The target was a polyketide cyclase from Pseudomonas aeruginosa: MNDLAVEIRVQAPDGVIWALWSDLPASPRWDTDVRQCSLYGPFEAGSEGLCILRNGLRMPLRLEEVVYRQSYRNSARLLWIHLSFSHHLYRVAPGVTHVVHAVRVTGRFSILYRWLLVGVLRTAMGKALRNLRNLAEQPAGETVPTPPSPR

The starting design was a 64-residue minibinder: LREKIEALRRLEDAAFEDAVRSARRRNRRNGGKDPEALEARLRSGKRQSDLIFDYFYDALEREQ

Structure prediction before any mutation:
Amino acid sequence: MNDLAVEIRVQAPDGVIWALWSDLPASPRWDTDVRQCSLYGPFEAGSEGLCILRNGLRMPLRLEEVVYRQSYRNSARLLWIHLSFSHHLYRVAPGVTHVVHAVRVTGRFSILYRWLLVGVLRTAMGKALRNLRNLAEQPAGETVPTPPSPR
Amino acid sequence: LREKIEALRRLEDAAFEDAVRSARRRNRRNGGKDPEALEARLRSGKRQSDLIFDYFYDALEREQ
Repeated sequence: MNDLAVEIRVQAPDGVIWALWSDLPASPRWDTDVRQCSLYGPFEAGSEGLCILRNGLRMPLRLEEVVYRQSYRNSARLLWIHLSFSHHLYRVAPGVTHVVHAVRVTGRFSILYRWLLVGVLRTAMGKALRNLRNLAEQPAGETVPTPPSPR
Repeated sequence: LREKIEALRRLEDAAFEDAVRSARRRNRRNGGKDPEALEARLRSGKRQSDLIFDYFYDALEREQ
């Protein structure tokens, strides 16, 4: 059961979105709350890392589940609470993917945190997903140089 | 919404103070096997909690 979920439809194949999600060090490109994100191992269950937010908050990162091109879940244990972030891709049609990003909070004070998460993080997570969509909908071939026209 | 962030912060601060008092009482009873390490972990966590609240305040300001 998730306490907050944000979803968006992206006009791009799931593999494009997966590439953006799984490249954690590039996360600041689309998630403007992130200053730096590092993973100390492959993008597989059990790998650990650290995500540093712009205000200096150090969010530990542990990949708990990874299903290639379908979903992953990571977690952060903080002083009083445990955060679980779920990421899901659903193929709706060729070149069209439904993207879901969700969070669950447990631990002490989780009821109050849940309420605050809905009031505060929904906007930030929605913005991050819209930025992700913008990057994913850029054609991969646009960066291929076209020979200059002799005209 | 700011008032609810403040209320949660007050609850966490009280829980932190209780945890520190409990750690100090346990140290006195048990001869202090590792009392400063526990308290240092609590203080480190408190600094991270303060950054969580700073994040919430910043998010509120961006909405205005």

The site was largely hydrophobic. Binder helix 1 lay against target Trp80, Phe109 and a helical stretch including Tyr113 and Leu116. Helix 2 met target Leu57, Leu78 and Val120, along with the polar Asp33 and Asn55. All structures and outcomes described here were computed, not measured. Each design was compared with the reference, the best design up to that point.

## Design 1: Position 12

Swapping binder Glu12 to Leu left predicted binding about the same, and the swap was not kept. Leucine still touched target Phe109 and Tyr113 but gave up the Trp80 contact and the hydrogen bond to Tyr113. A nonpolar side chain among these rings may have offset those losses.

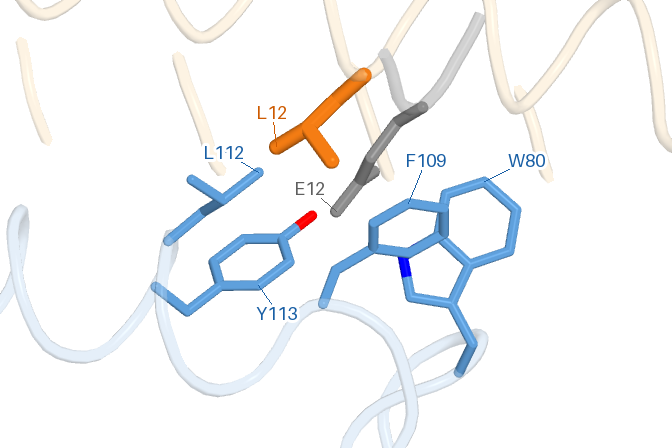
Binder Glu12 (gray) to Leu (orange), with target Trp80, Phe109, Leu112 and Tyr113 in blue. The close-ups each come from a single predicted structure, whose polar contacts are dashed; the text follows the consensus of the predictions, so the two can differ.

## Design 2: Positions 15 and 42

Ala15 to Glu with Leu42 to Met gave a far poorer predicted binder, which could not be placed reliably on the target. Ala15 had rested against target Trp80 and Phe109, while Leu42 made no steady contact. A charge beside those rings was the likelier cause, though neither swap was tested alone.

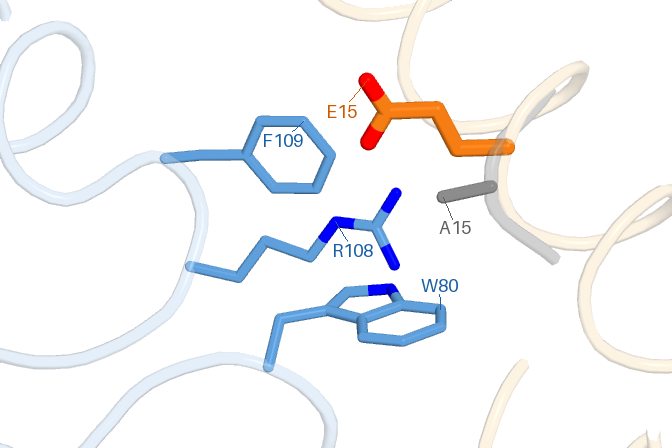
Ala15 to Glu, laid onto the reference pose beside target Trp80, Arg108 and Phe109.

## Design 3: Positions 15 and 16

Ala15 to Ile with Phe16 to Ala produced a comparable predicted binder, so the reference stood. Position 15 lost target Trp80 and Phe109, and position 16 lost its faint touch on Trp80. Possibly in compensation, binder Phe53 reached target Tyr113 and binder Phe56 reached target Leu117.

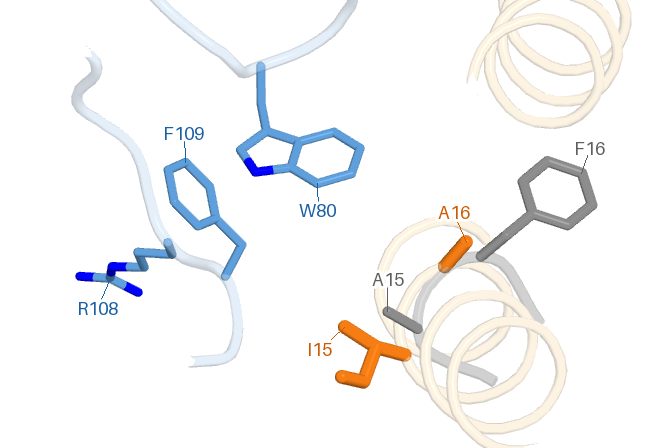
Ala15 to Ile and Phe16 to Ala, with target Trp80, Arg108 and Phe109.

## Design 4: Positions 12 and 63

With Glu12 to Val and Glu63 to His, the design was a better predicted binder and became the reference. Valine stayed against target Trp80 and Phe109 without the hydrogen bond to Tyr113. Glu63 had only grazed the target, whereas histidine hydrogen-bonded to its Asp33 and met Thr123 and Ala124. Removing an acid from an aromatic patch, giving Asp33 a new partner, or both could explain the gain.

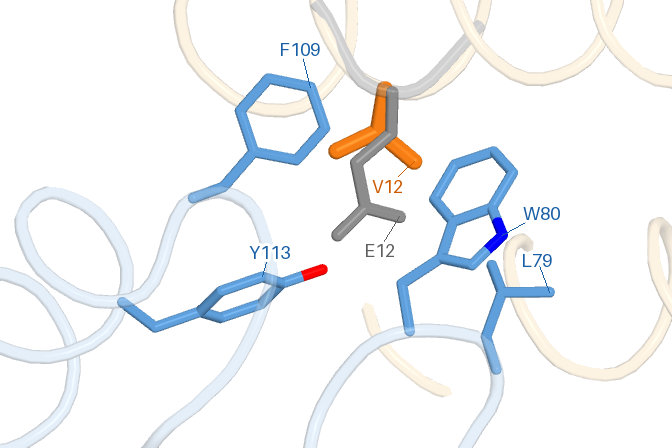
Glu12 to Val, with target Leu79, Trp80, Phe109 and Tyr113.

## Design 5: Positions 1 and 11

Leu1 to Phe and Leu11 to Ile made a poorer predicted binder and were dropped. Phenylalanine added contacts with target Trp115 and Leu116, and position 11 kept target Phe109. However, binder Leu8 lost Phe109, and binder Gln48 traded target Leu78 and Leu79 for the Arg58 backbone. These changes may have outweighed the extra contact at the terminus.

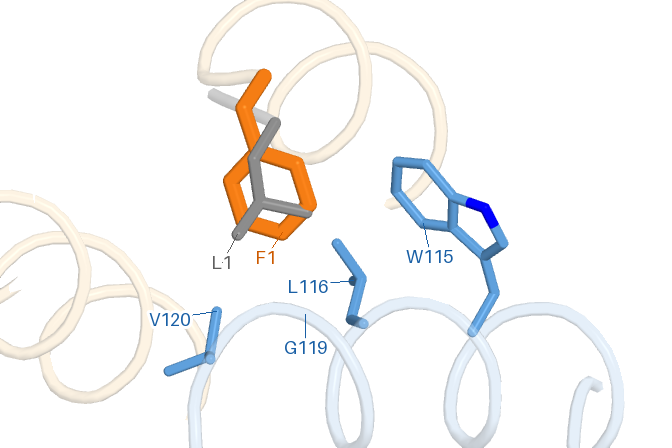
Leu1 to Phe, with target Trp115, Leu116, Gly119 and Val120.

## Design 6: Positions 49 and 55

Ser49 to Gln and Tyr55 to Leu made a better predicted binder and were carried forward. Serine had only brushed target Leu79, while the longer glutamine hydrogen-bonded to Tyr113. Position 55 left target Asp33, Leu53 and Leu121 for Val120. The pose shifted, and binder Val12 reached target Tyr113, so the benefit may have come partly from reseating the binder.

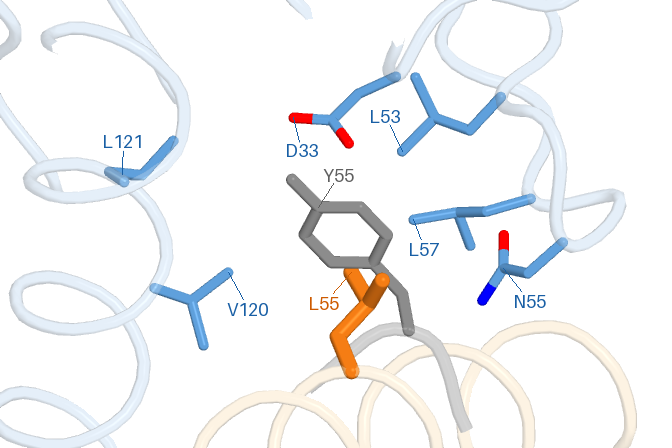
Tyr55 to Leu, with target Asp33, Leu53, Val120 and Leu121.

## Design 7: Positions 48 and 51

Combining Gln48 to Arg with Leu51 to Ile yielded a much poorer predicted binder with no dependable pose. Gln48 had hydrogen-bonded to the backbone of target Arg58, and the Leu51 backbone to target Asn55. A positive charge near Arg58 or a beta-branched side chain in the helix could have disturbed this edge of the interface.

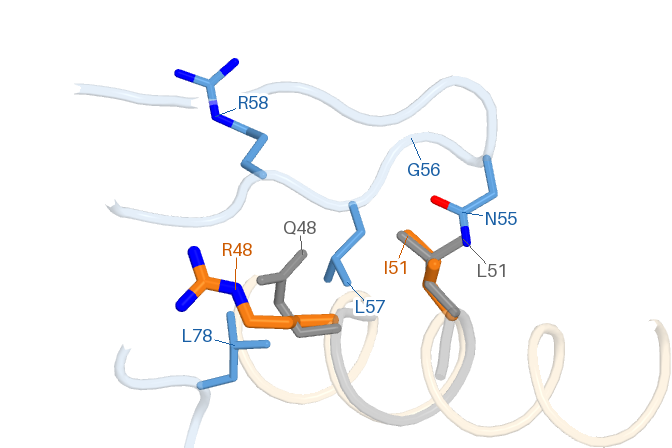
Gln48 to Arg and Leu51 to Ile, with target Asn55, Leu57 and Arg58.

## Design 8: Position 49

Gln49 to Ala alone resulted in a poorer predicted binder, so glutamine stayed. Alanine could not hydrogen-bond to target Tyr113, and binder Val12 and Phe53 also lost that ring. Glutamine therefore appeared to help hold both helices against it.

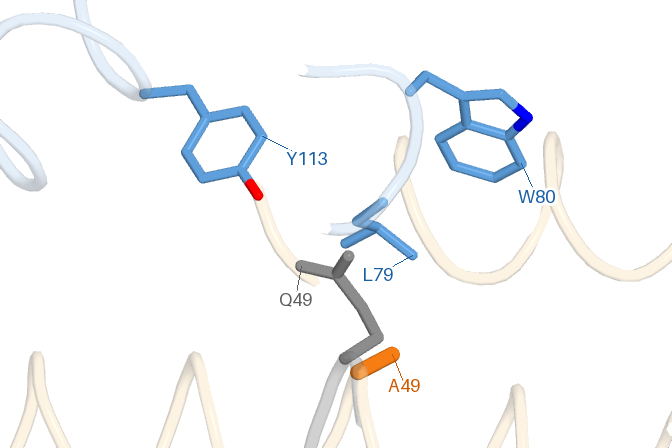
Gln49 to Ala, with target Leu79, Trp80 and Tyr113.

## Design 9: Position 51

Leu51 to Gly gave a better predicted binder, which became the reference. Leucine had lain across target Asn55, Gly56 and Leu57, with a backbone hydrogen bond to Asn55, while glycine scarcely reached Leu57. In exchange, binder Leu11 and Val12 gained target Phe109, and binder Ala15 gained Trp80. In this design, binder Gln49 also hydrogen-bonded to the target backbone from Leu79 to Ile81. Glycine usually destabilizes helices, but here losing the side chain seemed to let the binder settle toward the aromatic patch.

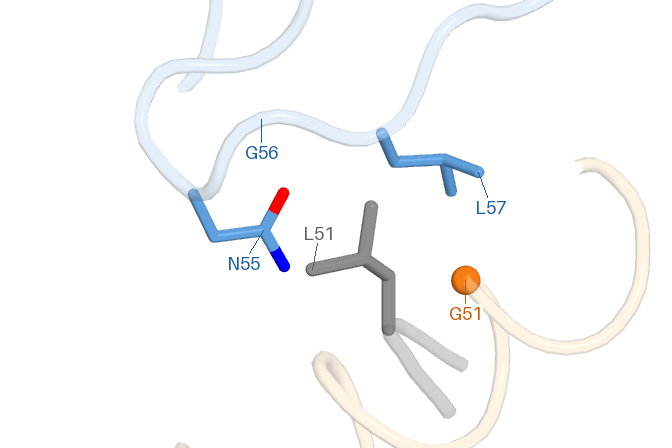
Leu51 to Gly, with target Asn55, Gly56 and Leu57.

## Design 10: Position 51

After Gly51 to Ala, the design was a far poorer predicted binder, and glycine was retained. Alanine restored the backbone hydrogen bond to target Asn55 and the contact with Leu57, but binder Leu11 and Ala15 came away from the aromatic patch. Even a methyl group seemed enough to favor the earlier seating.

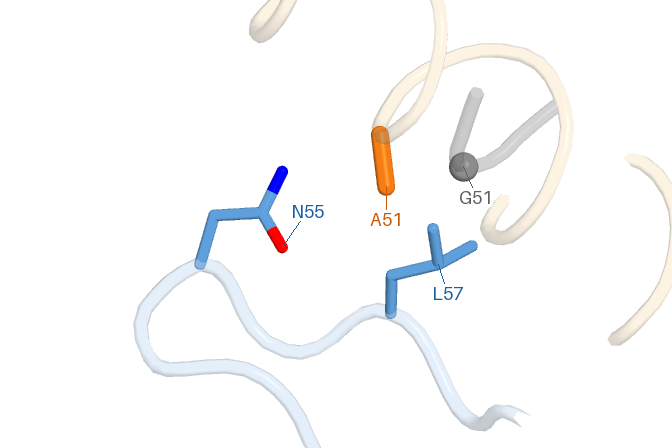
Gly51 to Ala, with target Asn55 and Leu57.

## Design 11: Positions 49 and 55

The design carrying Gln49 to Ala and Leu55 to Tyr was a poorer predicted binder and was set aside. Tyrosine recovered its hydrogen bond to target Asp33 and its contacts with Leu53 and Leu121. Alanine forfeited the hydrogen bonds to target Tyr113 and the Leu79 to Ile81 backbone. That loss probably contributed, given Design 8, while tyrosine's own effect remained unresolved.

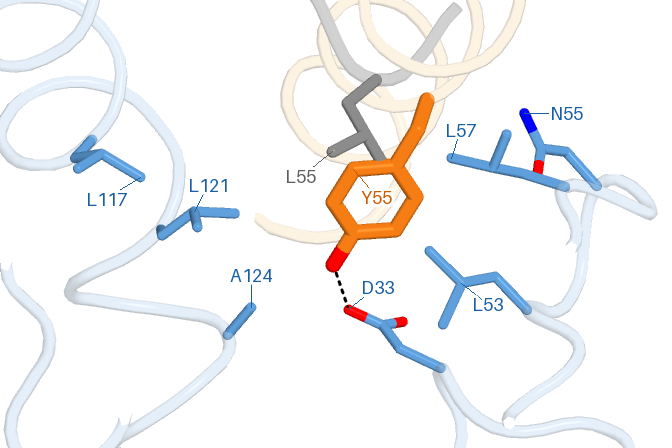
Leu55 to Tyr, with target Asp33, Leu53, Leu57 and Leu121.

## Design 12: Positions 49 and 53

Gln49 to Phe with Phe53 to Glu led to a much poorer predicted binder whose placement was uncertain. A phenyl ring could not replace glutamine's hydrogen bonds, and glutamate put a charge where Phe53 had met target Tyr113. Either mismatch might have sufficed.

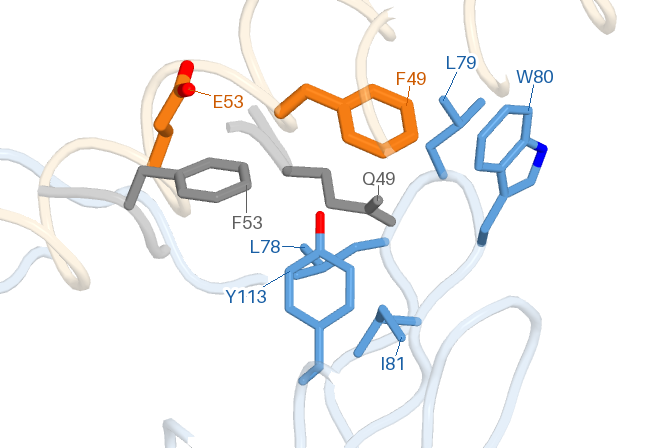
Gln49 to Phe and Phe53 to Glu, laid onto the reference pose beside target Leu78 through Ile81 and Tyr113.

## Design 13: Position 56

The single swap Phe56 to Trp made a far poorer predicted binder, and no reliable complex emerged. Phenylalanine had nestled among target Tyr113, Leu116 and Leu117. The larger indole probably did not fit there.

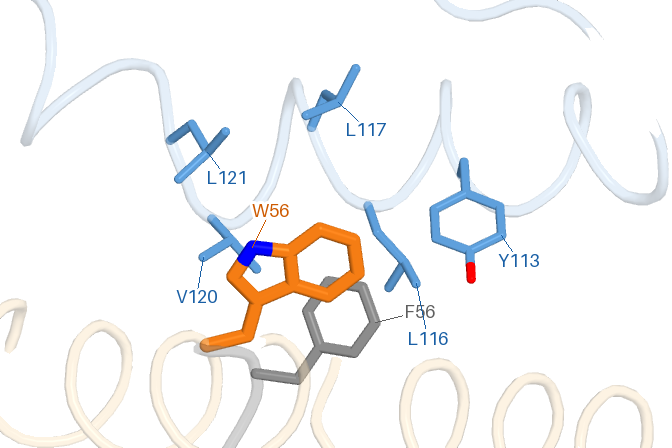
Phe56 to Trp, with target Tyr113, Leu116 and Leu117.

## Design 14: Positions 51 and 52

Pairing Gly51 to Tyr with Ile52 to Val produced a much poorer predicted binder. Tyrosine engaged target Asn55, Gly56 and Leu57, while position 52 left target Leu78, Tyr113 and Leu117 for Leu57. Helix 1 lost contacts with target Trp80 and Phe109. The pattern resembled Design 10, although the shorter valine may also have mattered.

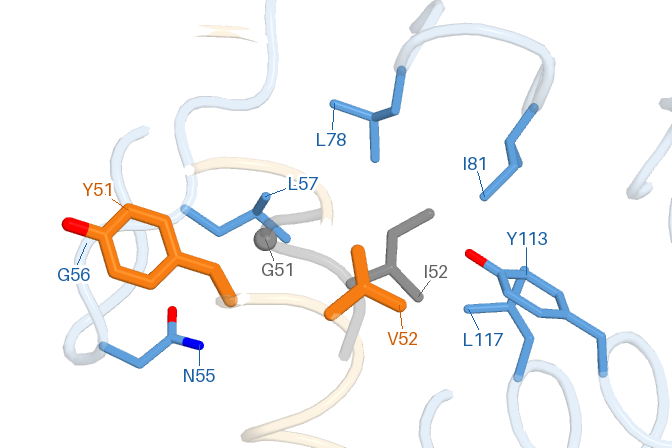
Gly51 to Tyr and Ile52 to Val, with target Asn55, Leu57, Leu78, Tyr113 and Leu117.

## Design 15: Positions 19 and 53

With Ala19 to Leu and Phe53 to Asp, the design was a far poorer predicted binder and had no convincing pose. Ala19 had just skimmed target Trp80, so leucine may have crowded it. As in Design 12, an acid replaced the ring beside target Tyr113, but neither design isolated that change.

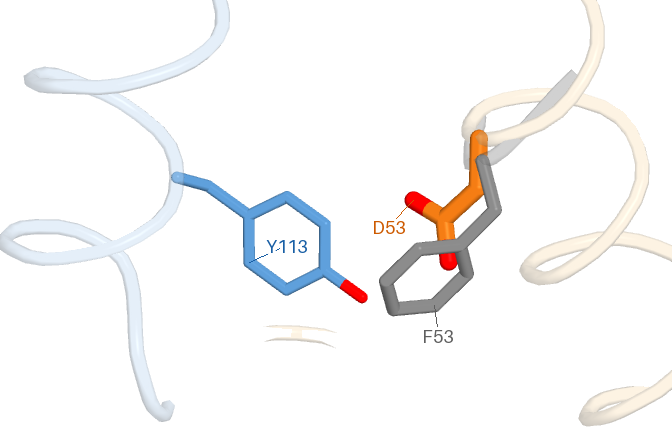
Phe53 to Asp, with target Tyr113.

## Design 16: Position 55

Leu55 to Ser left a much poorer predicted binder that could not be positioned with confidence. Leucine had rested against target Leu57. Small, polar serine presumably failed to cover that surface and may also have weakened the helix.

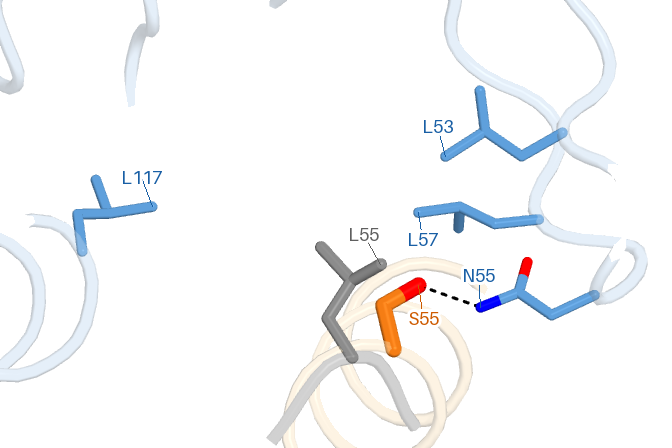
Leu55 to Ser, with target Leu53, Asn55, Leu57 and Leu117.

## What the predictions favored

Design 9 was the best overall and a far better predicted binder than the start. It carried Glu12 to Val, Ser49 to Gln, Leu51 to Gly, Tyr55 to Leu and Glu63 to His.

Its sequence was: LREKIEALRRLVDAAFEDAVRSARRRNRRNGGKDPEALEARLRSGKRQQDGIFDLFYDALERHQ

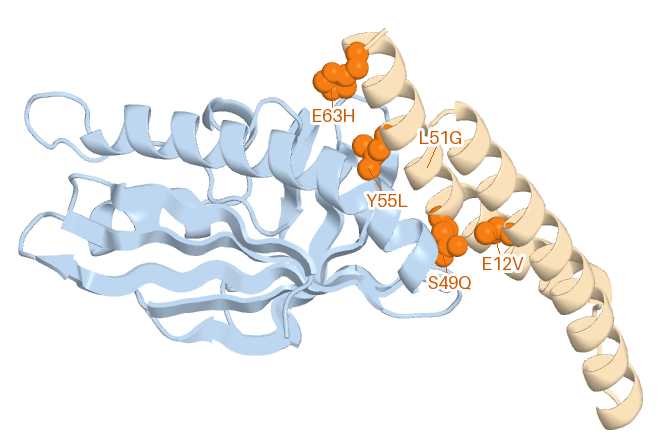
The final complex, with the target pale blue, the binder pale orange and the side chains that differ from the start as orange spheres.

The predictions favored a nonpolar face on helix 1, with binder Leu8, Leu11, Val12, Ala15 and Phe16 covering target Trp80, Phe109 and Tyr113. On helix 2 they favored glutamine at 49, hydrogen-bonded to target Tyr113 and the Leu79 to Ile81 backbone, and glycine at 51. Hydrophobic Ile52, Phe53, Leu55 and Phe56 completed the core, while binder Gln48 and Asp58 made hydrogen bonds at the edge. His63 had no steady contact in the final complex.

Single swaps argued against alanine at 49 or 51, serine at 55 and tryptophan at 56. Paired swaps argued less directly against acids at 15 and 53. Overall, the predictions favored staying seated on the target's aromatic patch over adding contacts around its Asn55 and Leu57.